The target is a cupin from Pseudomonadaceae.

Target sequence: MDTFSRRLILHYLASLGEASSAIGAASAPMAVTKVEKLLLLRNDWVPNNDNHPVLVYRQALKDKGLPTPSGTQRLFGANAWPAQWVDGIYDYHHYHSNAHEVLGVIQGQARVMLGGPGGRELSLHSGDVLVLPAGTGHCNLASSDDFLVVGGYPQGQQPDLCRAAPTAEQQRAIEQTPYPPRDPLFG

Starting minibinder, 94 residues: GSGITVKALLDAGYTEDEVDQVADELYVAYRKAKKKARKNGDEEGLKKAEILQKGVFPKIRDILRAGSYDKVSSYLDTKEQYDAFIEFLENLLQ

Co-folded model of the target and the binder:
Amino acid sequence: MDTFSRRLILHYLASLGEASSAIGAASAPMAVTKVEKLLLLRNDWVPNNDNHPVLVYRQALKDKGLPTPSGTQRLFGANAWPAQWVDGIYDYHHYHSNAHEVLGVIQGQARVMLGGPGGRELSLHSGDVLVLPAGTGHCNLASSDDFLVVGGYPQGQQPDLCRAAPTAEQQRAIEQTPYPPRDPLFG
Amino acid sequence: GSGITVKALLDAGYTEDEVDQVADELYVAYRKAKKKARKNGDEEGLKKAEILQKGVFPKIRDILRAGSYDKVSSYLDTKEQYDAFIEFLENLLQ
Repeated sequence: MDTFSRRLILHYLASLGEASSAIGAASAPMAVTKVEKLLLLRNDWVPNNDNHPVLVYRQALKDKGLPTPSGTQRLFGANAWPAQWVDGIYDYHHYHSNAHEVLGVIQGQARVMLGGPGGRELSLHSGDVLVLPAGTGHCNLASSDDFLVVGGYPQGQQPDLCRAAPTAEQQRAIEQTPYPPRDPLFG
Repeated sequence: GSGITVKALLDAGYTEDEVDQVADELYVAYRKAKKKARKNGDEEGLKKAEILQKGVFPKIRDILRAGSYDKVSSYLDTKEQYDAFIEFLENLLQ
């Protein structure tokens, strides 16, 4: 198939995407990305992590000339947080006892609850990145139809799915899961 | 009505940059289809979305890089994965 036919296919696919993000300012100077840190203590059945805060990076992927699934996957992988999936966030409260998690928001927007029922509500938009320590409750409360996220975990960690109070083993995993030396955005 | 067949899409012989662009667009289309299935209570559609996410999308770049409709089944573990992928593409290209 020739160049014209490939371009036709690519054009058609792009037309189906409601907004392949408009081209960001790819050549903008390196900005100092502000990070919000949220230390979440145990909330009823949701353990959270009192040793490591949630990190919230606003617009960080856009500052890097992203966010596409492929570009974000490369970034996280290069920093030893290999991306494992591209999807949304589950609409029930859950946590991972044995893995830290990075979420890169590719497109759309969502309201999420961190830390379990009655926890911290956060609005997410394209370009935002969340780093969730092991044990951190999270739940999608509402999202746009096009909400899309790249999810990853530190090299060597594979997440469980926890929807109830942790067992003794799960609580030990939350406390003992190694926190990687490299940041998923900055290395 | 796109005028593009599943065979044409998979046979296209994409460059590495085009593989990424097509994969990215397929993730977007996948997400929209899954959201629609959830909104409509389409349990079969949600099952197919899970099959795509777990069985097909991890291999999507290799499939696109191969540039061969006839080789697609060799990248997938089950007929169910193959059928879900072809159906997904057929619906996308309608």

Every structure and every effect on binding described here is predicted by computer, not measured.

## Candidate 1: E25S

The starting design is our first incumbent. Its Glu25, on helix 2, rests against the target's Leu13 and Ala14. Were the binder to take on E25S, the predicted result would be essentially no change in binding. Serine keeps Leu13 and gives up Ala14, suggesting that glutamate's extra reach adds little. The incumbent stays.

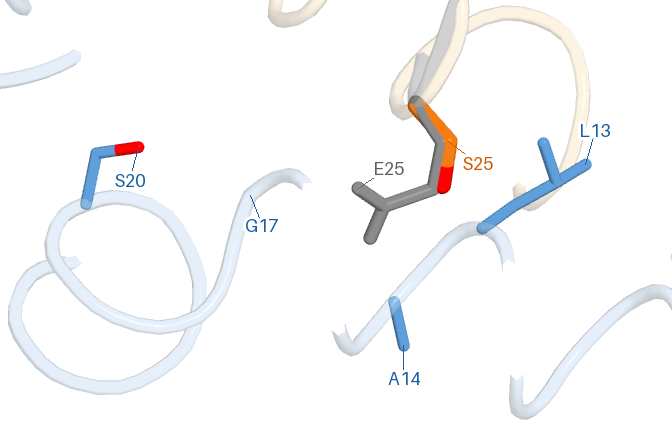
E25S beside target Leu13 and Ala14, with the old side chain gray, the new one orange and target residues blue. Dashes in these pictures mark polar contacts in a single prediction; the discussion ignores those that don't recur across predictions.

## Candidate 2: E25A

The same glutamate now becomes alanine. The binder with E25A should bind about as avidly as the incumbent, which stays. Alanine also holds target Leu13, though a few contacts elsewhere lapse. Apparently this position needs neither a charge nor a hydroxyl.

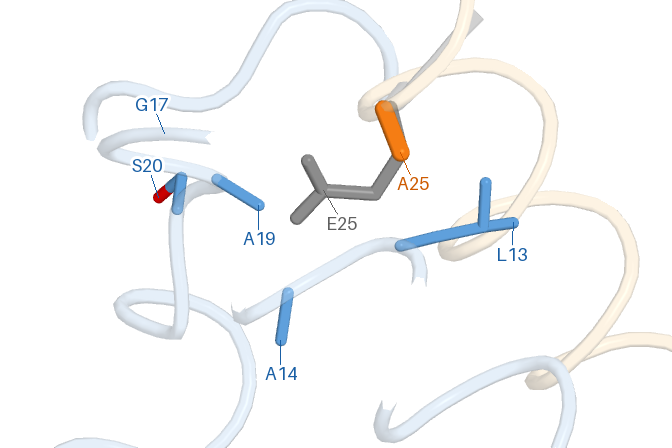
E25A near target Leu13, Ala14 and Gly17.

## Candidate 3: E18W and D24W

The binder's Glu18 forms a salt bridge with target Arg6 and touches Leu10. Its Asp24 sits against target Pro69 and hydrogen-bonds to both the backbone and side chain of Ser70. The predicted affinity conferred by E18W and D24W trails the incumbent's by far.

The binder can no longer be placed reliably. Bulky tryptophans probably cannot reproduce the acids' polar contacts, but either replacement could be responsible.

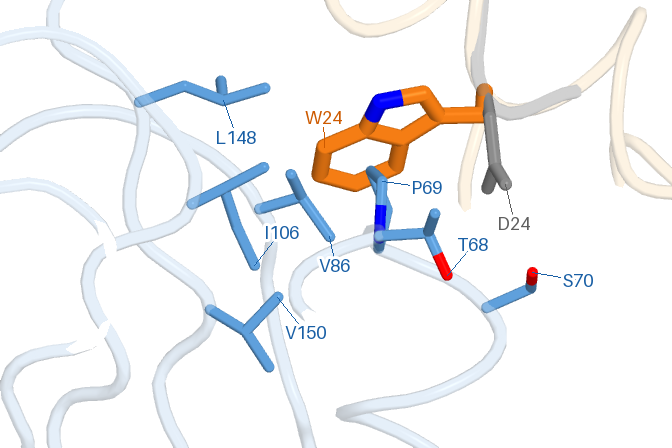
D24W laid onto the incumbent's pose, near target Thr68, Pro69 and Ser70.

## Candidate 4: K35A

Further along helix 2, Lys35 hydrogen-bonds to target Ser143 and leans on Asp145. It seems that K35A, when placed in the incumbent, is favorable to predicted binding.

Alanine loses the hydrogen bond but still meets Asp145, and the binder's Arg31 gains contact with target Asp146. A shorter side chain may let the helix settle against this target loop. This candidate becomes the incumbent.

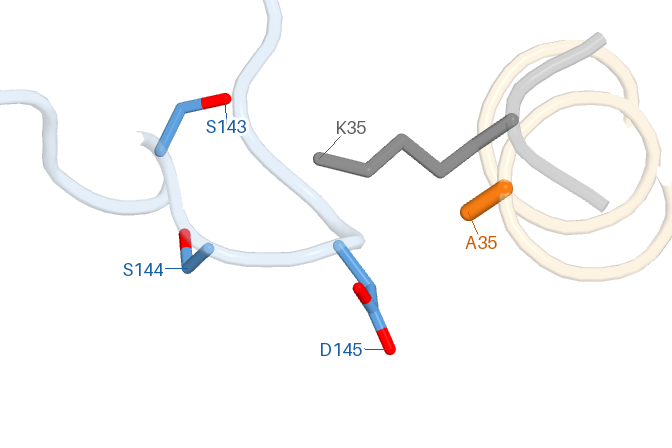
K35A facing target Ser143, Ser144 and Asp145.

## Candidate 5: E25A and V28A

This pair trims Glu25, beside target Leu13 and Ala14, and the binder's Val28, which nestles against target Gln107. Grafting E25A and V28A onto the incumbent loosens its modelled grip.

Ala25 retains Leu13, while Ala28 only grazes target Gln107 and Leu148. Since E25A was neutral in the starting design, suspicion falls on the missing valine.

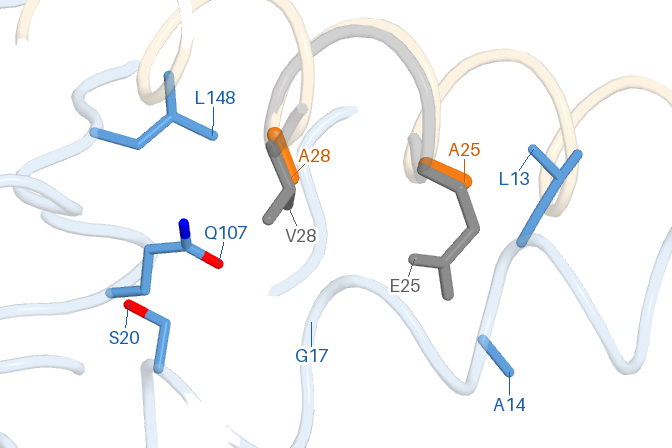
E25A and V28A with target Leu13, Ala14, Gln107 and Leu148.

## Candidate 6: V28A

Now Val28, the neighbor of target Gln107, changes alone. Were the binder to take on V28A, the result would be a large predicted loss of binding.

Alanine hardly reaches Gln107, and the binder's Arg31 stops packing against target Phe147. Valine's branched side chain likely fills a space that a methyl group cannot. The contacts do not explain why the previous pair suffers less.

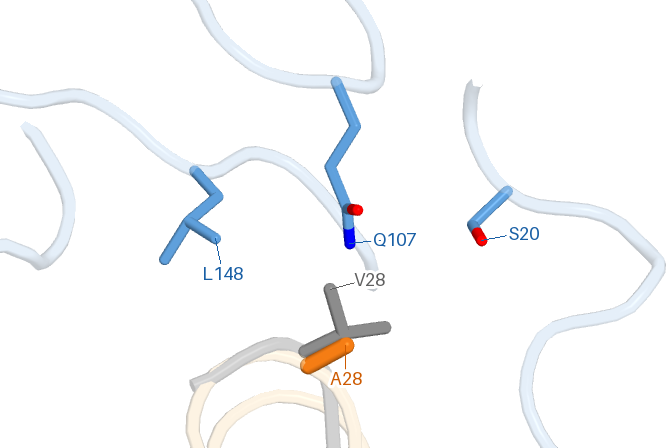
V28A near target Ser20, Gln107 and Leu148.

## Candidate 7: D24A and Y27L

Asp24 supplies hydrogen bonds to target Ser70, and the binder's Tyr27, a helical turn away, lies against target Pro69 and Val86. The binder with D24A and Y27L is expected to bind far less avidly than the incumbent.

No trustworthy arrangement of the complex emerges. Losing a carboxylate and an aromatic ring plausibly undoes this patch, though their shares cannot be separated.

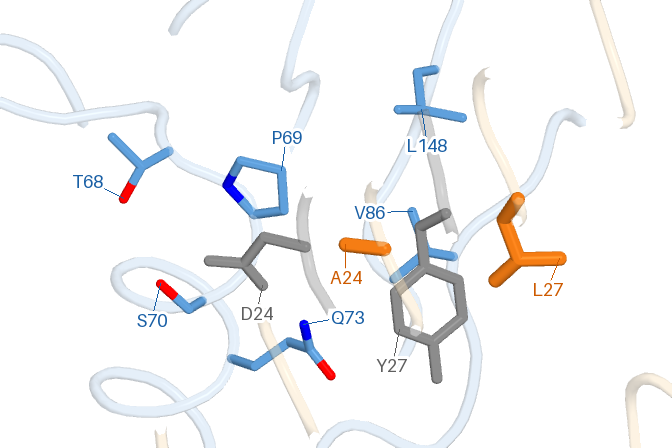
D24A and Y27L by target Pro69, Ser70 and Val86.

## Candidate 8: Y27Q

Here only Tyr27 changes, trading the ring that spans target Pro69 and Val86 for a flexible amide. The computed affinity conferred by Y27Q falls far below the incumbent's.

Glutamine keeps Val86 but loses Pro69, and the binder's Tyr30 no longer packs against target Asp87. A broad ring seems better suited to covering these two nonpolar neighbors.

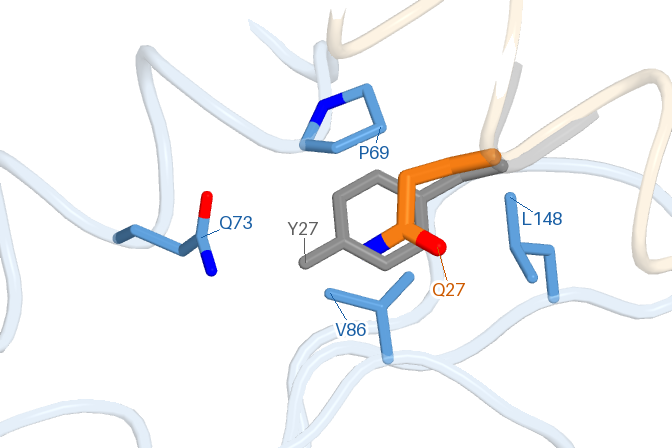
Y27Q alongside target Pro69, Gln73 and Val86.

## Candidate 9: V28N

Val28, against target Gln107, becomes a polar residue of similar size. In the incumbent, V28N appears strongly unfavorable to predicted binding.

The binder's position becomes uncertain, leaving no new contacts to interpret. Together with the alanine result, this suggests that position 28 needs both bulk and nonpolar character.

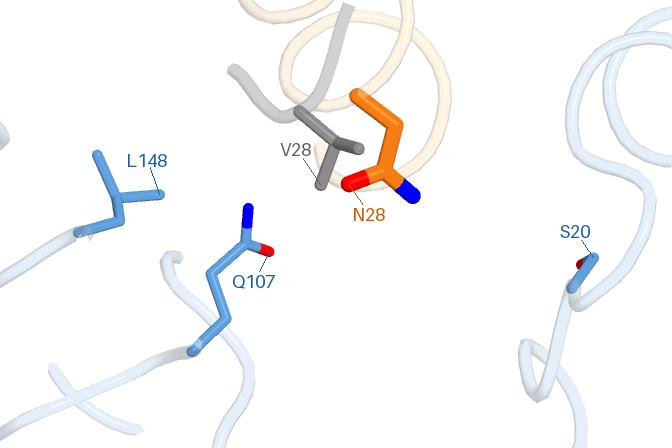
V28N with target Ser20, Gln107 and Leu148.

## Candidate 10: L9F and A12G

The binder's Leu9, on helix 1, touches target Ile9, and its loop residue Ala12 touches target Met1 and Arg6. Grafting L9F and A12G onto the incumbent leaves its predicted grip about the same.

Phenylalanine reaches target Leu13 as well as Ile9, while glycine merely brushes Arg6. A gain and a loss may cancel, or neither may matter much. The pair is not kept.

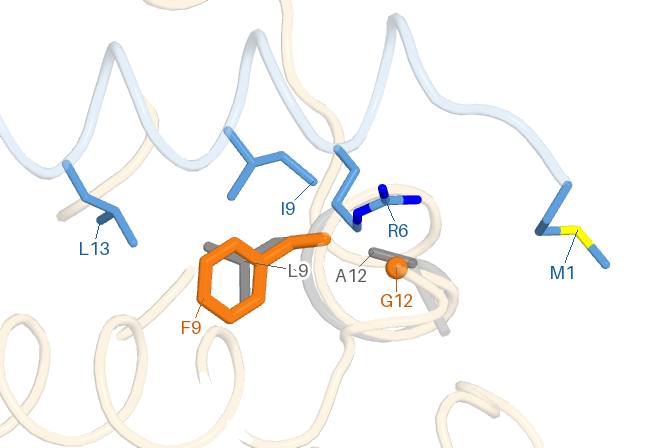
L9F and A12G near target Met1, Arg6, Ile9 and Leu13.

## Candidate 11: L92F

Leu92, on helix 5, contacts target Leu16 and hydrogen-bonds through its backbone to target Tyr12. Were the binder to take on L92F, we would expect no real change in binding.

The ring adds packing with target Tyr12 and Leu13, while contacts near the binder's N-terminus reshuffle. More contact here apparently buys little, and the incumbent stays.

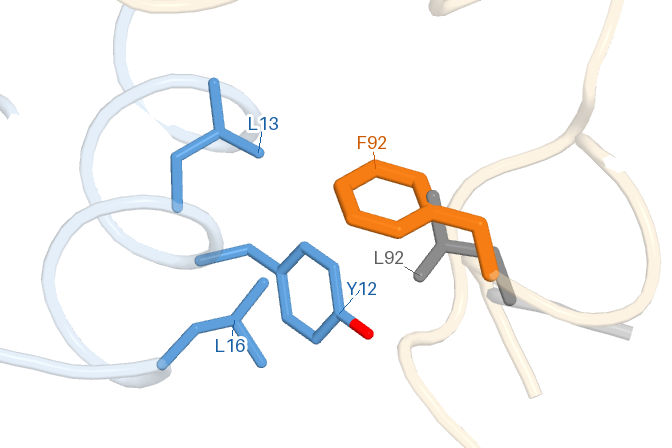
L92F beside target Tyr12, Leu13 and Leu16.

## Candidate 12: D24Q and Q53F

Asp24 bonds to target Ser70, while the binder's Gln53, on helix 3, hydrogen-bonds to the backbone of target Val86 and touches Asp87. With D24Q and Q53F, the binder is predicted to bind far less avidly than the incumbent.

It finds no dependable docking position. Glutamine is longer than aspartate and uncharged, and phenylalanine's ring cannot make Gln53's hydrogen bond, so either could be at fault.

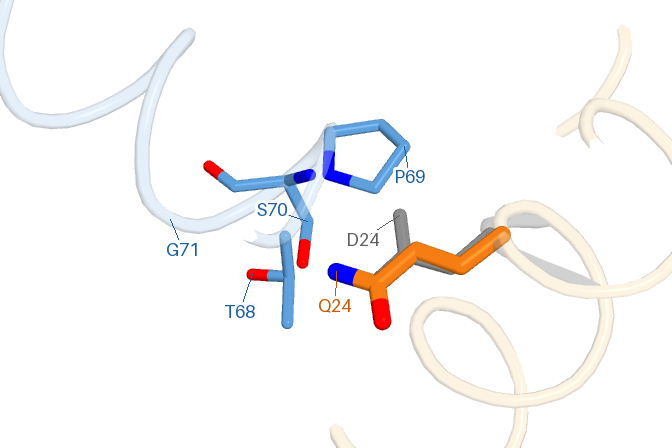
D24Q laid onto the incumbent's pose, near target Pro69, Ser70 and Gly71.

## Candidate 13: E25A and R61K

Glu25, beside target Leu13 and Ala14, changes along with the binder's Arg61, which hydrogen-bonds from helix 3 to target Gln73. The predicted affinity conferred by E25A and R61K exceeds that of the incumbent.

Ala25 keeps Leu13. Lys61 bonds to target Ser70 and Gln73, despite the like charge of target Arg74 nearby. New hydrogen bonds also join the binder's Asp20 backbone to Ser70 and its Tyr27 to Gln73. This richer network may explain the gain, although R61K is not tested alone. Both replacements carry forward.

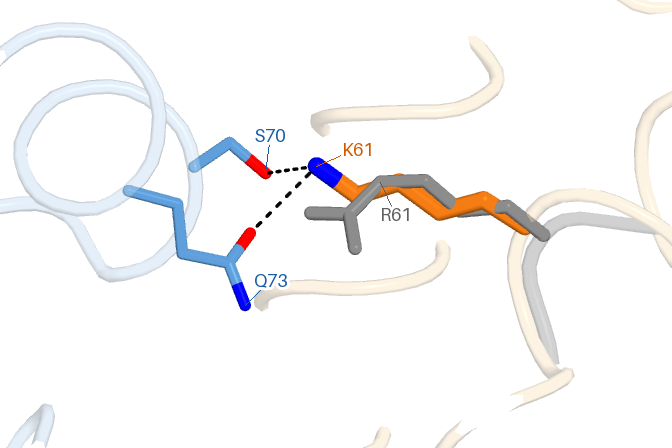
R61K with target Ser70 and Gln73.

## Candidate 14: N91E

Asn91, on helix 5, has no lasting contact with the target. It seems that N91E, when placed in the incumbent, is inconsequential for predicted binding. Glutamate finds no steady partner either, which probably explains the result. Asn91 stays.

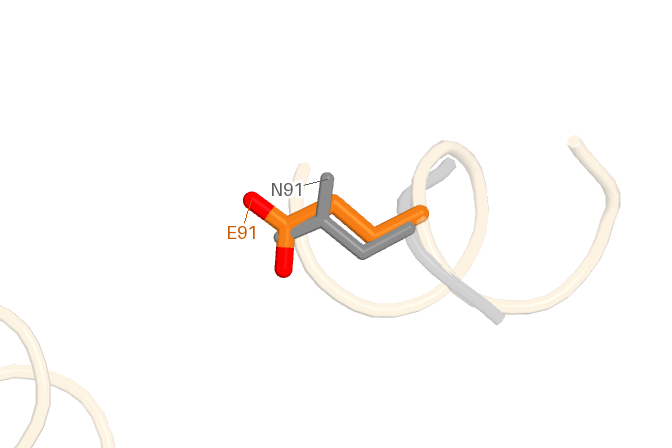
N91E, with no target residue close enough to draw.

## Candidate 15: Y30F and K34L

Tyr30 and Lys34 converge from helix 2 on target Asp87, offering a hydrogen bond and a salt bridge, respectively. Grafting Y30F and K34L onto the incumbent greatly loosens its modelled grip.

Neither new side chain holds the target steadily, and the hydrogen bonds recently gained by the binder's Asp20 and Tyr27 disappear. The target's carboxylate likely needs polar partners, though the pair cannot tell us which matters more.

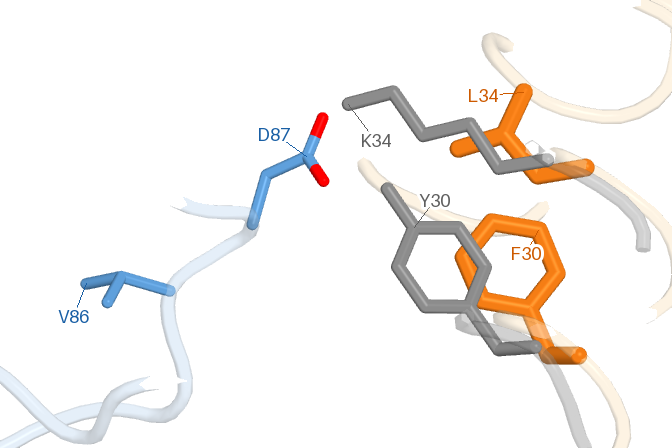
Y30F and K34L opposite target Val86 and Asp87.

## Candidate 16: I4V and D24E

The binder's loop residue Ile4 lies against target Ile9 and Tyr12, and its Asp24 bonds to target Ser70. Were the binder to take on I4V and D24E, the computed result would be a large loss of binding.

The complex has no reliable geometry. Glutamate keeps the charge but adds a carbon, perhaps overshooting Ser70. That fits the other Asp24 variants, but I4V may contribute too.

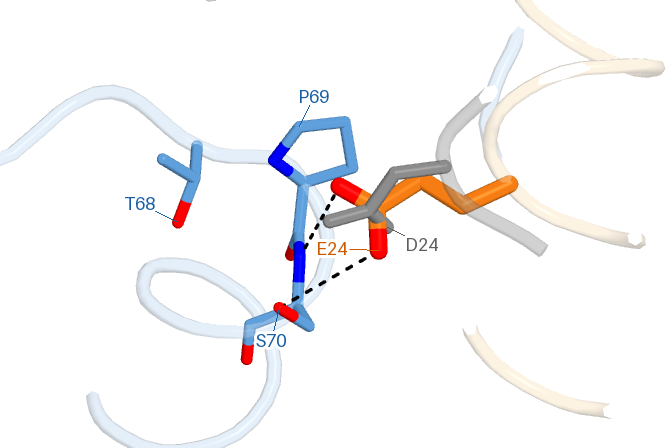
D24E near target Thr68, Pro69 and Ser70.

## Candidate 17: R31I and L92V

On helix 2, Arg31 forms a salt bridge with target Asp87, contacts Asp146, Phe147 and Leu148, and bonds to Phe147's backbone. The binder's Leu92 meets target Tyr12 and Leu16. The binder with R31I and L92V is expected to bind more avidly than the incumbent.

Ile31 rests against target Asp87, Asp146 and Leu148 without arginine's polar bonds, and Val92 keeps only its backbone bond to Tyr12. The contacts do not explain the gain, though a compact isoleucine may cost less to immobilize than arginine. Both replacements are kept, with neither singled out.

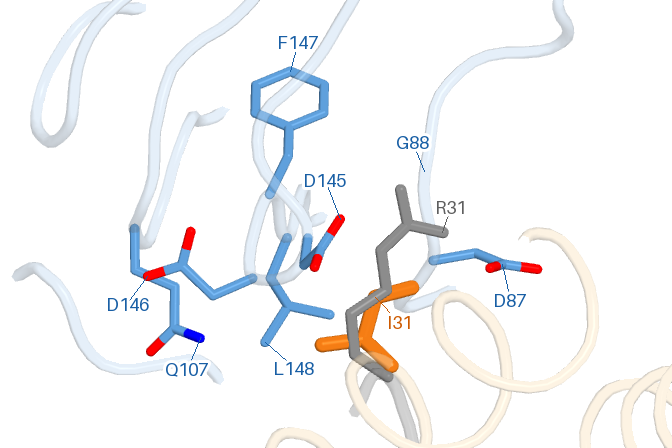
R31I among target Asp87, Asp146, Phe147 and Leu148.

## Candidate 18: A12V and Y75K

Ala12 touches target Met1 and Arg6, while the binder's Tyr75, on helix 4, has no persistent target partner. The predicted affinity conferred by A12V and Y75K roughly equals the incumbent's.

Valine keeps the same partners and Lys75 finds none. Nearby shifts, including a backbone hydrogen bond from the binder's Gly13 to target Arg6, seem to bring no net benefit. The incumbent stays.

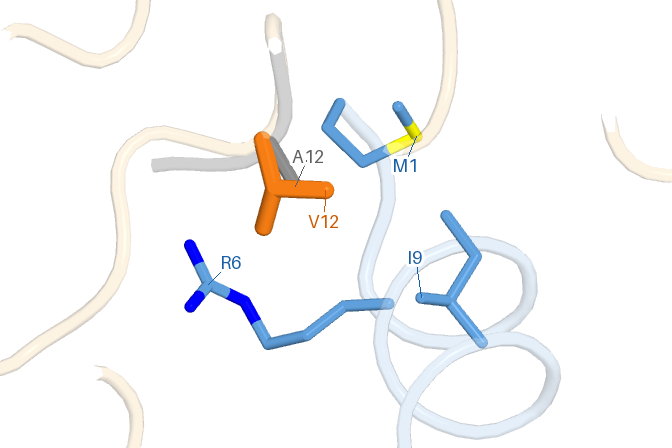
A12V beside target Met1, Arg6 and Ile9.

## What this target wants

The best design overall is candidate 17, carrying E25A, R31I, K35A, R61K and L92V. It is predicted to bind far better than the start, with a confidently modelled interface.

Final sequence: GSGITVKALLDAGYTEDEVDQVADALYVAYIKAKAKARKNGDEEGLKKAEILQKGVFPKIKDILRAGSYDKVSSYLDTKEQYDAFIEFLENVLQ

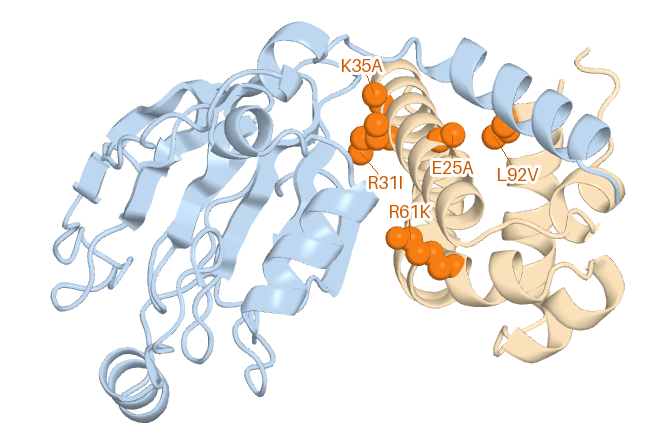
The final complex, with the target pale blue, the binder pale orange and side chains that differ from the start as orange spheres.

The predictions favor an interface built on binder helix 2. The clearest preferences are an aromatic Tyr27 over target Pro69 and Val86, and a branched, nonpolar Val28 against target Gln107. Paired replacements also support a short, acidic Asp24 at target Ser70, and the polar Tyr30 and Lys34 at target Asp87.

Around that core, the predictions favor a small alanine at binder position 35. They also favor Lys61, bonding to target Ser70 and Gln73, together with Ala25, and the compact Ile31 together with Val92. Binder positions 9, 12, 25, 75, 91 and 92 appear more forgiving.

The changes to avoid, by these predictions, are shrinking Val28 or making it polar, removing Tyr27's ring, stripping the polar groups from both Tyr30 and Lys34, and probably replacing Asp24, even with glutamate.